Fitting a minibinder to the helices of Small RNA degrading nuclease 1

A phenylalanine stands on a helix with an aspartate about one turn away on either side, an oily ring between two negative charges. It marks our site on the RNA-binding recognition motif of Small RNA degrading nuclease 1, which our 87-residue minibinder faces with its strands and loops. The structures and binding effects we discuss may be plausible, but all are computed rather than measured.

The target sequence is MRIISQGGKCDYPYESSTLFIDYMDGCVIKIVPSTGGCKGTKIATYSTEEKAIKAMEMLRERHTDNVFCREDIQYRAEIMLDDGLDIVREMMMKCEYFQFPKDDEVKV

The starting binder is PSKEERLKEYVKELIKEILREEGFDVDEEDVDFDFNYEAKPDYDSFDVIVSLGGEEIPFYVAVGKNRVIILMKHDNELKIYKLKNKQ

The two are predicted to dock like this:
């Protein structure tokens, strides 16, 4: 699954990265890729810590959908109906990416 | 009740609600559920055949921690339902 920065300019692998809310500034989300030895790169900023927490939850939910799509739903859709993959295709493509939402797109 | 039994009852209620939304009269007809359960590392998986009004309606249900995904085959169409797990 790919993680896209809030501004859309940076792309990271979720499975080999560490994401966290910065404890010095609870409004900031940082990422450390597996090759990074630094304290992390800012990937998103929100107006409140509650919004940053919600954005991390949205990421977790997208990852759950990605696991479903990769492990079982694609296979089941093909078995249940000949054109089943076309019907689930949008859901499967959407689950391969998560872009951190803009501040006004996060509802707490 | 066991985890499997609790999940079957939950899945049954979700399927009934979907069938009501699709125009089936699940409260006035005899409805039979045939479950095939499989526990997986990150979710619970059900293949379900619902018998209603002389029809057999296949469902697939994936129950994750936060989300439930349901596939329903009816009238040579596949329908997708994405729900929050409220259990």

Each design is made from the best one so far, the template, and compared with it. Changes are always in the binder.

We begin with Asp42Arg, in a loop where the aspartate rests against the target's Val67. Predicted affinity is essentially unchanged. Arginine touches the same valine, so charge seems to matter little here, and we keep the starting template.

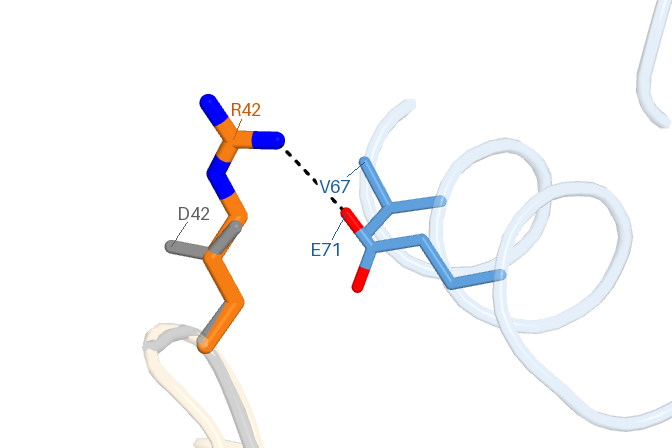
Asp42Arg beside the target's Val67 and Glu71, with the old side chain in gray, the new one in orange and target residues in blue. Only one of the repeated predictions is pictured each time, with dashes for its possible hydrogen bonds; the text follows the consensus of the predictions, so the two can differ.

Arg67Gln replaces a strand residue that lies against the target's Asp65 and forms a salt bridge with it. This design ranks worse, and its position on the target is uncertain. Neutral glutamine cannot form the salt bridge, which is a plausible cause.

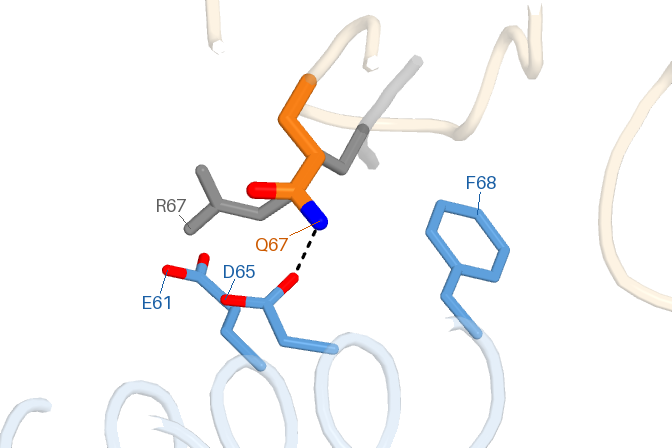
Arg67Gln with the target's Glu61, Asp65 and Phe68.

Next comes Lys65Pro/Asn66Phe/Lys73Glu/Glu77Lys. Loop residues Lys65 and Asn66 have no lasting contact with the target. On the strands, Lys73 lies against the target's Met80 and hydrogen-bonds to its backbone, while Glu77 grazes the target's Leu81. The design scores level with the template, which stays. Pro65 and Phe66 reach the target's Thr64 and Glu61, respectively, and Glu73 keeps the Met80 contact without the hydrogen bond. Gains and losses may cancel, or each may be small.

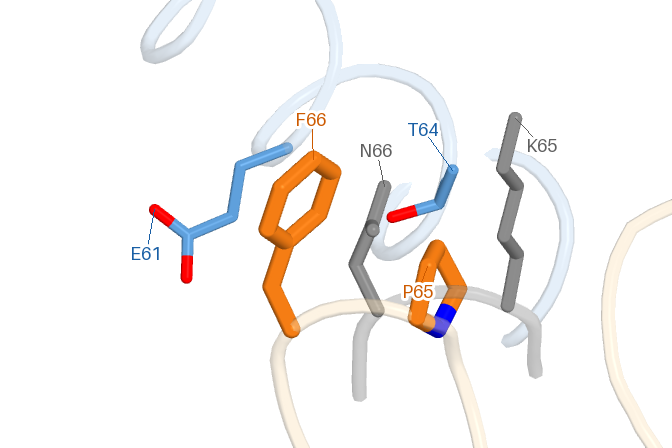
Asn66Phe and Lys65Pro with the target's Glu61 and Thr64.

Leu52Ile alters a strand residue that does not engage the target. It is predicted to leave binding about where it was. Isoleucine makes no regular contact either, and this swap between similar side chains is not kept.

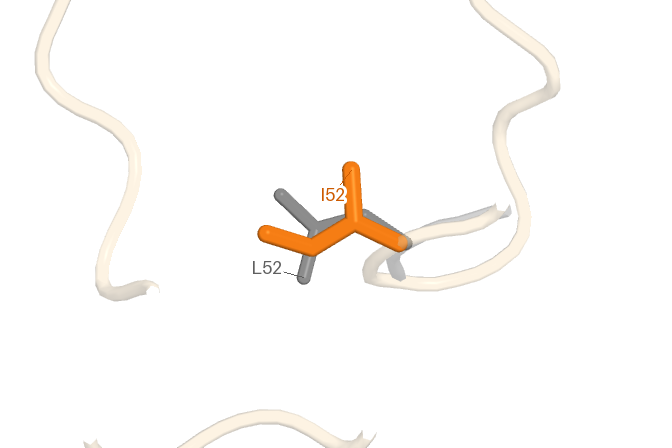
Leu52Ile, with no target residue near enough to be drawn.

Lys65Leu returns to the loop lysine, which has no consistent partner on the target. Predicted affinity increases, and this becomes the template. The leucine has no consistent partner either, but the binder's Arg67 now touches the target's Thr64 and its Ile69 touches Asp65, while its Lys84 comes near the like-charged Lys54 of the target. The loop may settle differently, though the contacts offer no direct explanation.

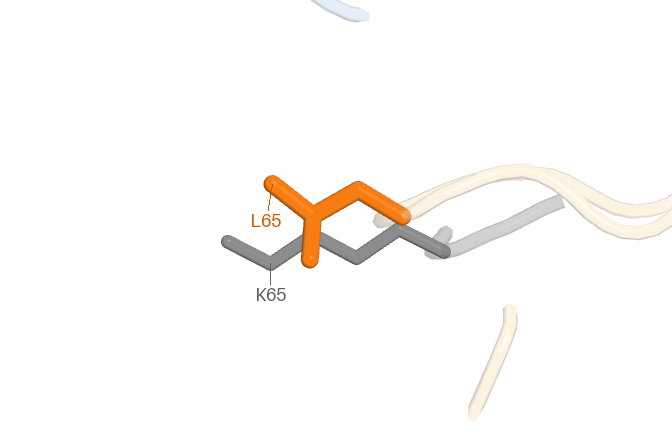
Lys65Leu, with no target residue within drawing distance.

In Arg67His, the outgoing arginine lies against the target's Thr64, Asp65 and Phe68 and is salt-bridged to Asp65. The design scores far below the template, with no reliable placement. Histidine is shorter and mostly uncharged, and in these surroundings it apparently cannot stand in for arginine.

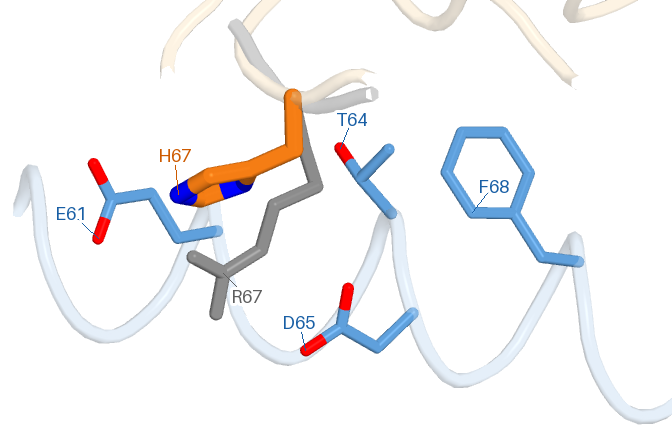
Arg67His laid onto the earlier design's pose, with the target's Glu61, Thr64, Asp65 and Phe68.

Arg67Gln now removes the same arginine from the template carrying Leu65. We again expect a weaker binder. Glutamine touches the target's Thr64 and hydrogen-bonds to Asp65 and the backbone of Glu61, but the salt bridge is gone. The binder's Ile69 also leaves the target's Asp65, and its Lys82 leaves Met91. The new hydrogen bonds seem not to repay those losses.

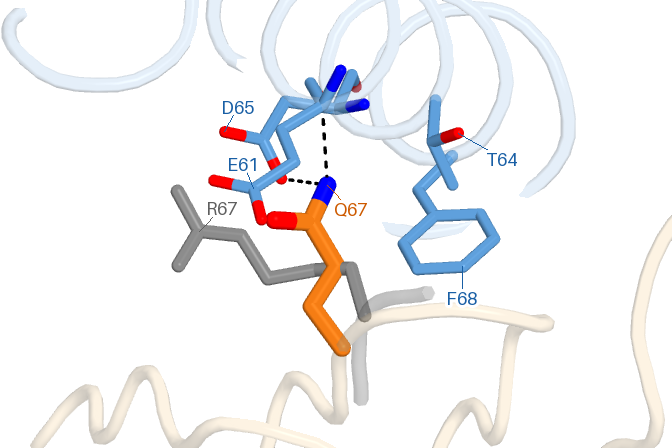
Arg67Gln with the target's Glu61, Thr64, Asp65 and Phe68.

Ala62His changes a strand alanine that sits against the target's Phe68. It is predicted to diminish binding, and no dependable arrangement emerges. Perhaps the ring has trouble fitting among this template's side chains.

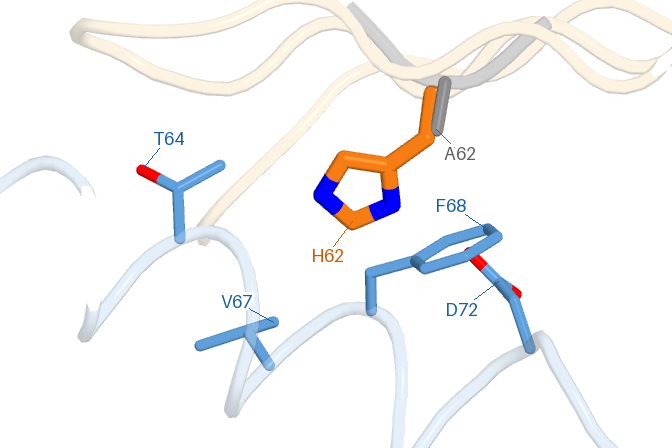
Ala62His with the target's Thr64, Val67, Phe68 and Asp72.

Gly64Met changes a loop glycine that just brushes the target's Thr64 and Phe68. The design ranks worse, and how it would dock is unclear. Glycine permits backbone angles that other residues resist, so methionine may strain the loop, or simply crowd it.

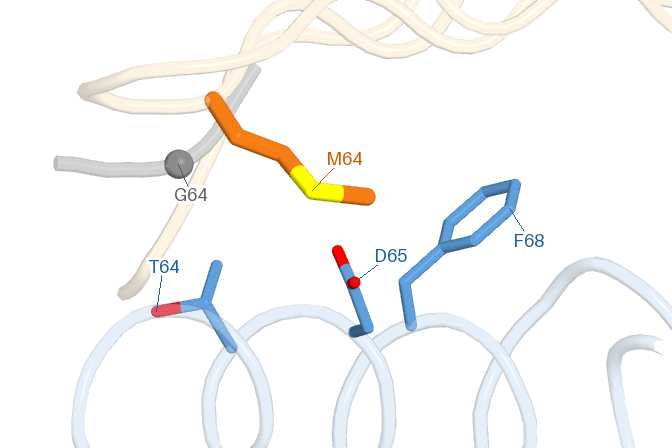
Gly64Met with the target's Thr64, Asp65 and Phe68.

With Leu71Val we move to a strand leucine nestled against the target's Arg76, Ala77 and Met80. Predicted affinity decreases sharply. There is no trustworthy complex to inspect, but valine is a carbon shorter and probably falls short of this patch.

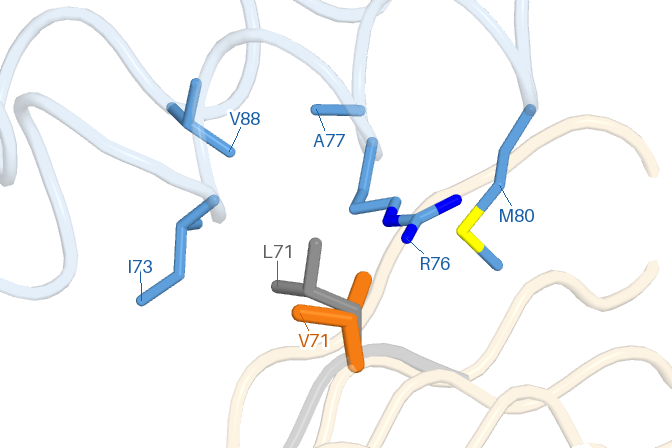
Leu71Val with the target's Ile73, Arg76, Ala77, Met80 and Val88.

Now consider Tyr60Asn/Gly64Leu/Asn76Ile/Leu78Thr. Tyr60, on a strand, hydrogen-bonds to the target's Asp72 and also touches Ile73 and Arg76. Gly64 is the glycine we just met, and loop residue Asn76 skims the target's Leu81. Leu78, on a strand, sits among the target's Ala77, Met80, Leu81, Gly84 and Ile87. The design ranks far worse and finds no convincing placement. Shrinking Tyr60 and Leu78 likely removes useful packing, but we cannot single out a change.

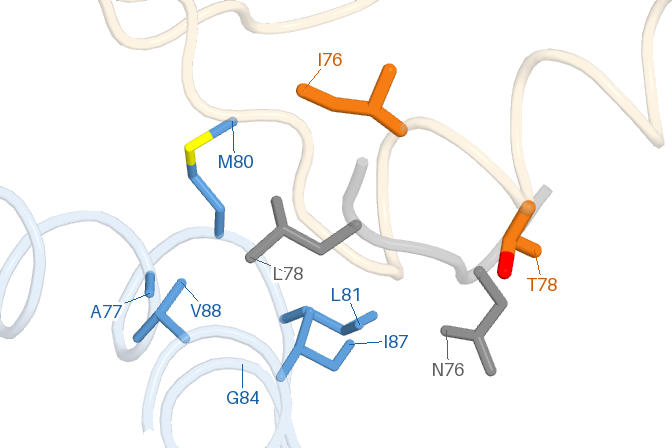
Leu78Thr and Asn76Ile laid onto the earlier design's pose, with the target's Ala77, Met80, Leu81, Gly84, Ile87 and Val88.

Asp47Tyr replaces the strand aspartate that forms a salt bridge with the target's Arg76. A much weaker binder is expected, and its orientation is in doubt. Tyrosine brings bulk and no negative charge, so the arginine presumably loses its partner.

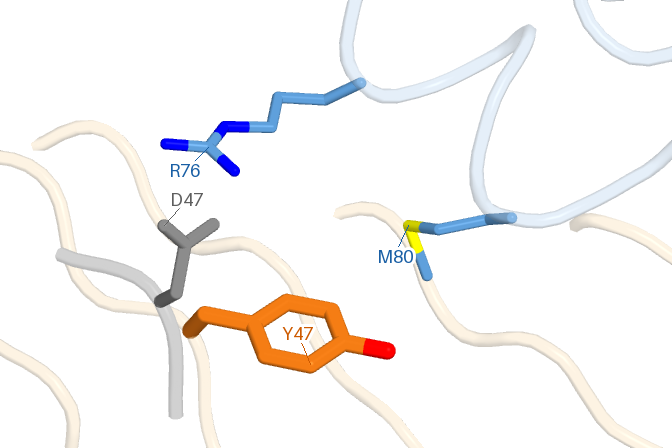
Asp47Tyr with the target's Arg76 and Met80.

Then we have Ala62His/Asn66Tyr/Arg67His/Ile69Phe. In the template, Ala62 touches the target's Phe68, Asn66 touches Glu61 and hydrogen-bonds to Thr64, and Arg67 holds its salt bridge to Asp65. Ile69, on a strand, meets the target's Asp65, Phe68 and Ile73. The combination is predicted to boost binding greatly, and it becomes the template.

His62 now lies against the target's Phe68 and Ile73 and hydrogen-bonds to Asp72. Tyr66 covers the target's Glu61 and Thr64, His67 touches Glu61 and hydrogen-bonds to Asp65, and Phe69 spans Asp65, Cys69, Ile73 and Met91. Meanwhile the binder's Lys40 gives up a salt bridge to the target's Asp72, and its Tyr43 leaves Val67 and Glu71. Notice that each histidine, tried alone, lowered predicted affinity. The rings may fit only once their neighbors change too, so the credit belongs to the group.

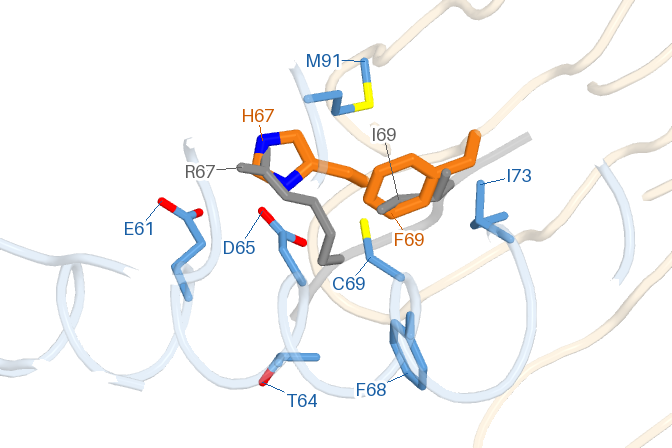
Ile69Phe and Arg67His with the target's Glu61, Thr64, Asp65, Phe68, Cys69, Ile73 and Met91.

Lys82His changes a strand lysine that now forms a salt bridge with the target's Asp65 and leans on Met91. The design scores above the template and takes its place. Histidine keeps the Met91 contact and hydrogen-bonds to Asp65, while the binder's Phe69 gains the target's Phe68. A compact ring may suit this partly polar, partly oily spot better than a flexible chain.

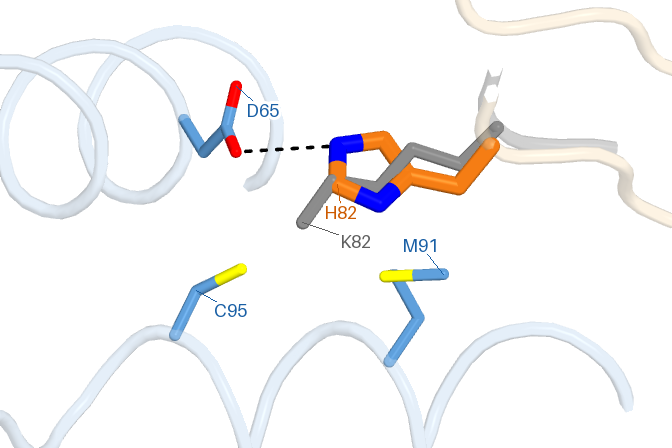
Lys82His with the target's Asp65, Met91 and Cys95.

Phe69Met replaces the ring lying against the target's Asp65, Phe68, Cys69, Ile73 and Met91. Predicted affinity decreases steeply. Methionine holds on to Asp65, Cys69 and Ile73 but misses Phe68 and Met91, although the binder's Tyr60 picks up the target's Ile73. The broad ring seems to bridge surfaces that a slender chain cannot.

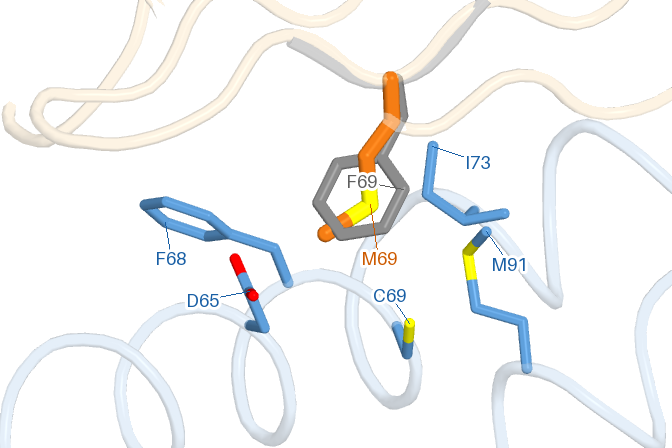
Phe69Met with the target's Asp65, Phe68, Cys69, Ile73 and Met91.

Leu78Trp changes the leucine seated among the target's Ala77, Met80, Leu81, Gly84 and Ile87. This one ranks far worse. Tryptophan retains only Met80 and Ile87, and the whole binder shifts. Its His62 trades the target's Ile73 for Met91, and the backbone at Leu65 and Tyr66 gains hydrogen bonds to the target's Asp65. However, the binder's His67 stops packing against Asp65, and its Tyr43 loses a hydrogen bond to Asp72. The indole is probably too big for the leucine's hollow.

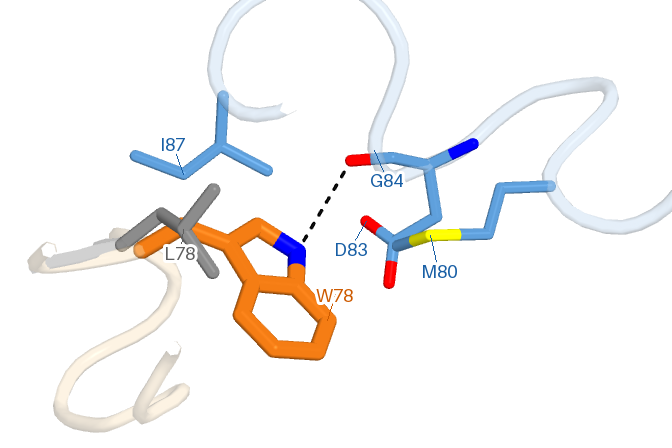
Leu78Trp, with the old binder laid onto the new pose, beside the target's Met80, Asp83, Gly84 and Ile87.

Leu71Phe revisits the leucine that rests on the target's Arg76, Ala77 and Met80. It is predicted to diminish binding. The ring keeps those partners and adds Phe68 and Ile73, but the binder's Tyr43 no longer packs against the target's Phe68 and Asp72. The target's Arg76 also switches its salt bridge from the binder's Asp47 to Glu38. The extra bulk seems to gain local contact at its neighbors' expense.

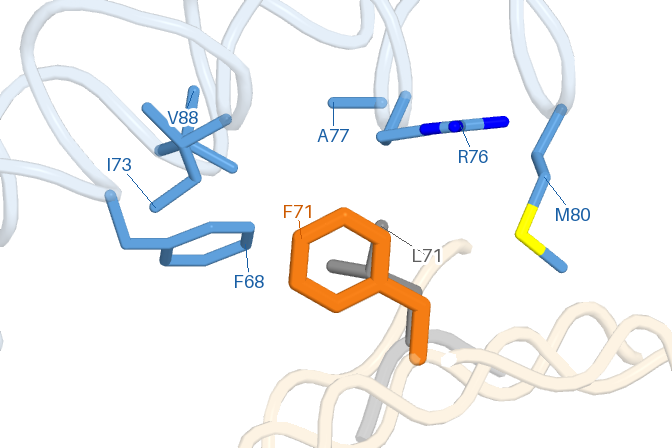
Leu71Phe with the target's Phe68, Ile73, Arg76, Ala77, Met80 and Val88.

In Tyr60Lys/Gly64Trp/His67Asn/Leu78Trp, the outgoing Tyr60 and His67 hydrogen-bond to the target's Asp72 and Asp65, respectively. Gly64 grazes the target's Phe68, and Leu78 fills the hollow by Met80 and Ile87. We expect a far weaker binder, with no well-defined docking. Leu78Trp was costly alone and could be enough to explain this, though the other changes may contribute.

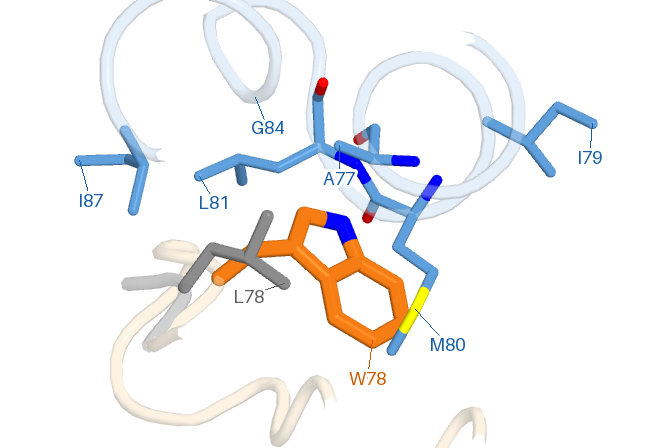
Leu78Trp laid onto the earlier design's pose, with the target's Ala77, Ile79, Met80, Leu81, Gly84 and Ile87.

Tyr43Pro/Tyr66Leu/Phe69Ala/Leu78Glu spans the interface. Tyr43, on a strand, touches the target's Phe68 and hydrogen-bonds to Asp72, and Tyr66 covers Glu61 and Thr64. Phe69 bridges the target's Phe68 and Met91, and Leu78 occupies its hollow. The design scores far below the template, leaving no credible complex. Proline may disrupt the strand, alanine may leave a cavity, and glutamate puts charge on an oily surface, but these effects cannot be separated.

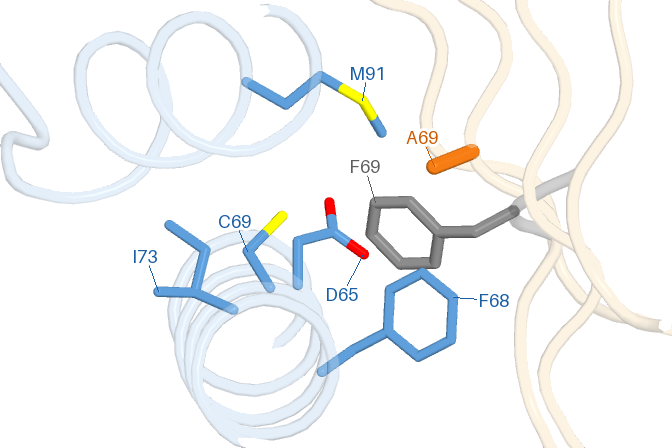
Phe69Ala with the target's Asp65, Phe68, Cys69, Ile73 and Met91.

The best design overall therefore carries Ala62His/Lys65Leu/Asn66Tyr/Arg67His/Ile69Phe/Lys82His. It ranks far better than the start, and its interface is predicted with confidence.

Its sequence is PSKEERLKEYVKELIKEILREEGFDVDEEDVDFDFNYEAKPDYDSFDVIVSLGGEEIPFYVHVGLYHVFILMKHDNELKIYHLKNKQ

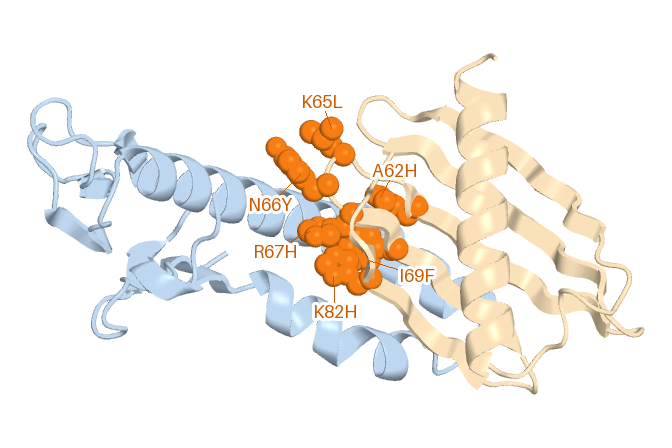
The final complex, with the target in pale blue, the binder in pale orange and the side chains that differ from the start as orange spheres.

So what does this target want? The predictions favor a hydrophobic center with closely matched sizes. That means phenylalanine at binder position 69, reaching from the target's Phe68 to Met91, and leucines at 71 and 78 along the stretch from the target's Arg76 to Ile87. The binder's Ile80 and Lys73 extend the contact, though neither was tested alone.

Around that center, they favor rings that both pack and hydrogen-bond: the binder's Tyr43, Tyr60 and His62 at the target's Asp72, and its His67 and His82 at Asp65. The histidines at 62 and 67 are favored only in the combination with Tyr66 and Phe69, and without it arginine does better at 67. They also favor an acidic residue at binder position 47 facing the target's Arg76, glycine at 64, and leucine over lysine at 65.

What the predictions discourage is shrinking or enlarging Leu71, putting tryptophan at 78, giving up the ring at 69, and removing a salt bridge without a well-fitting replacement.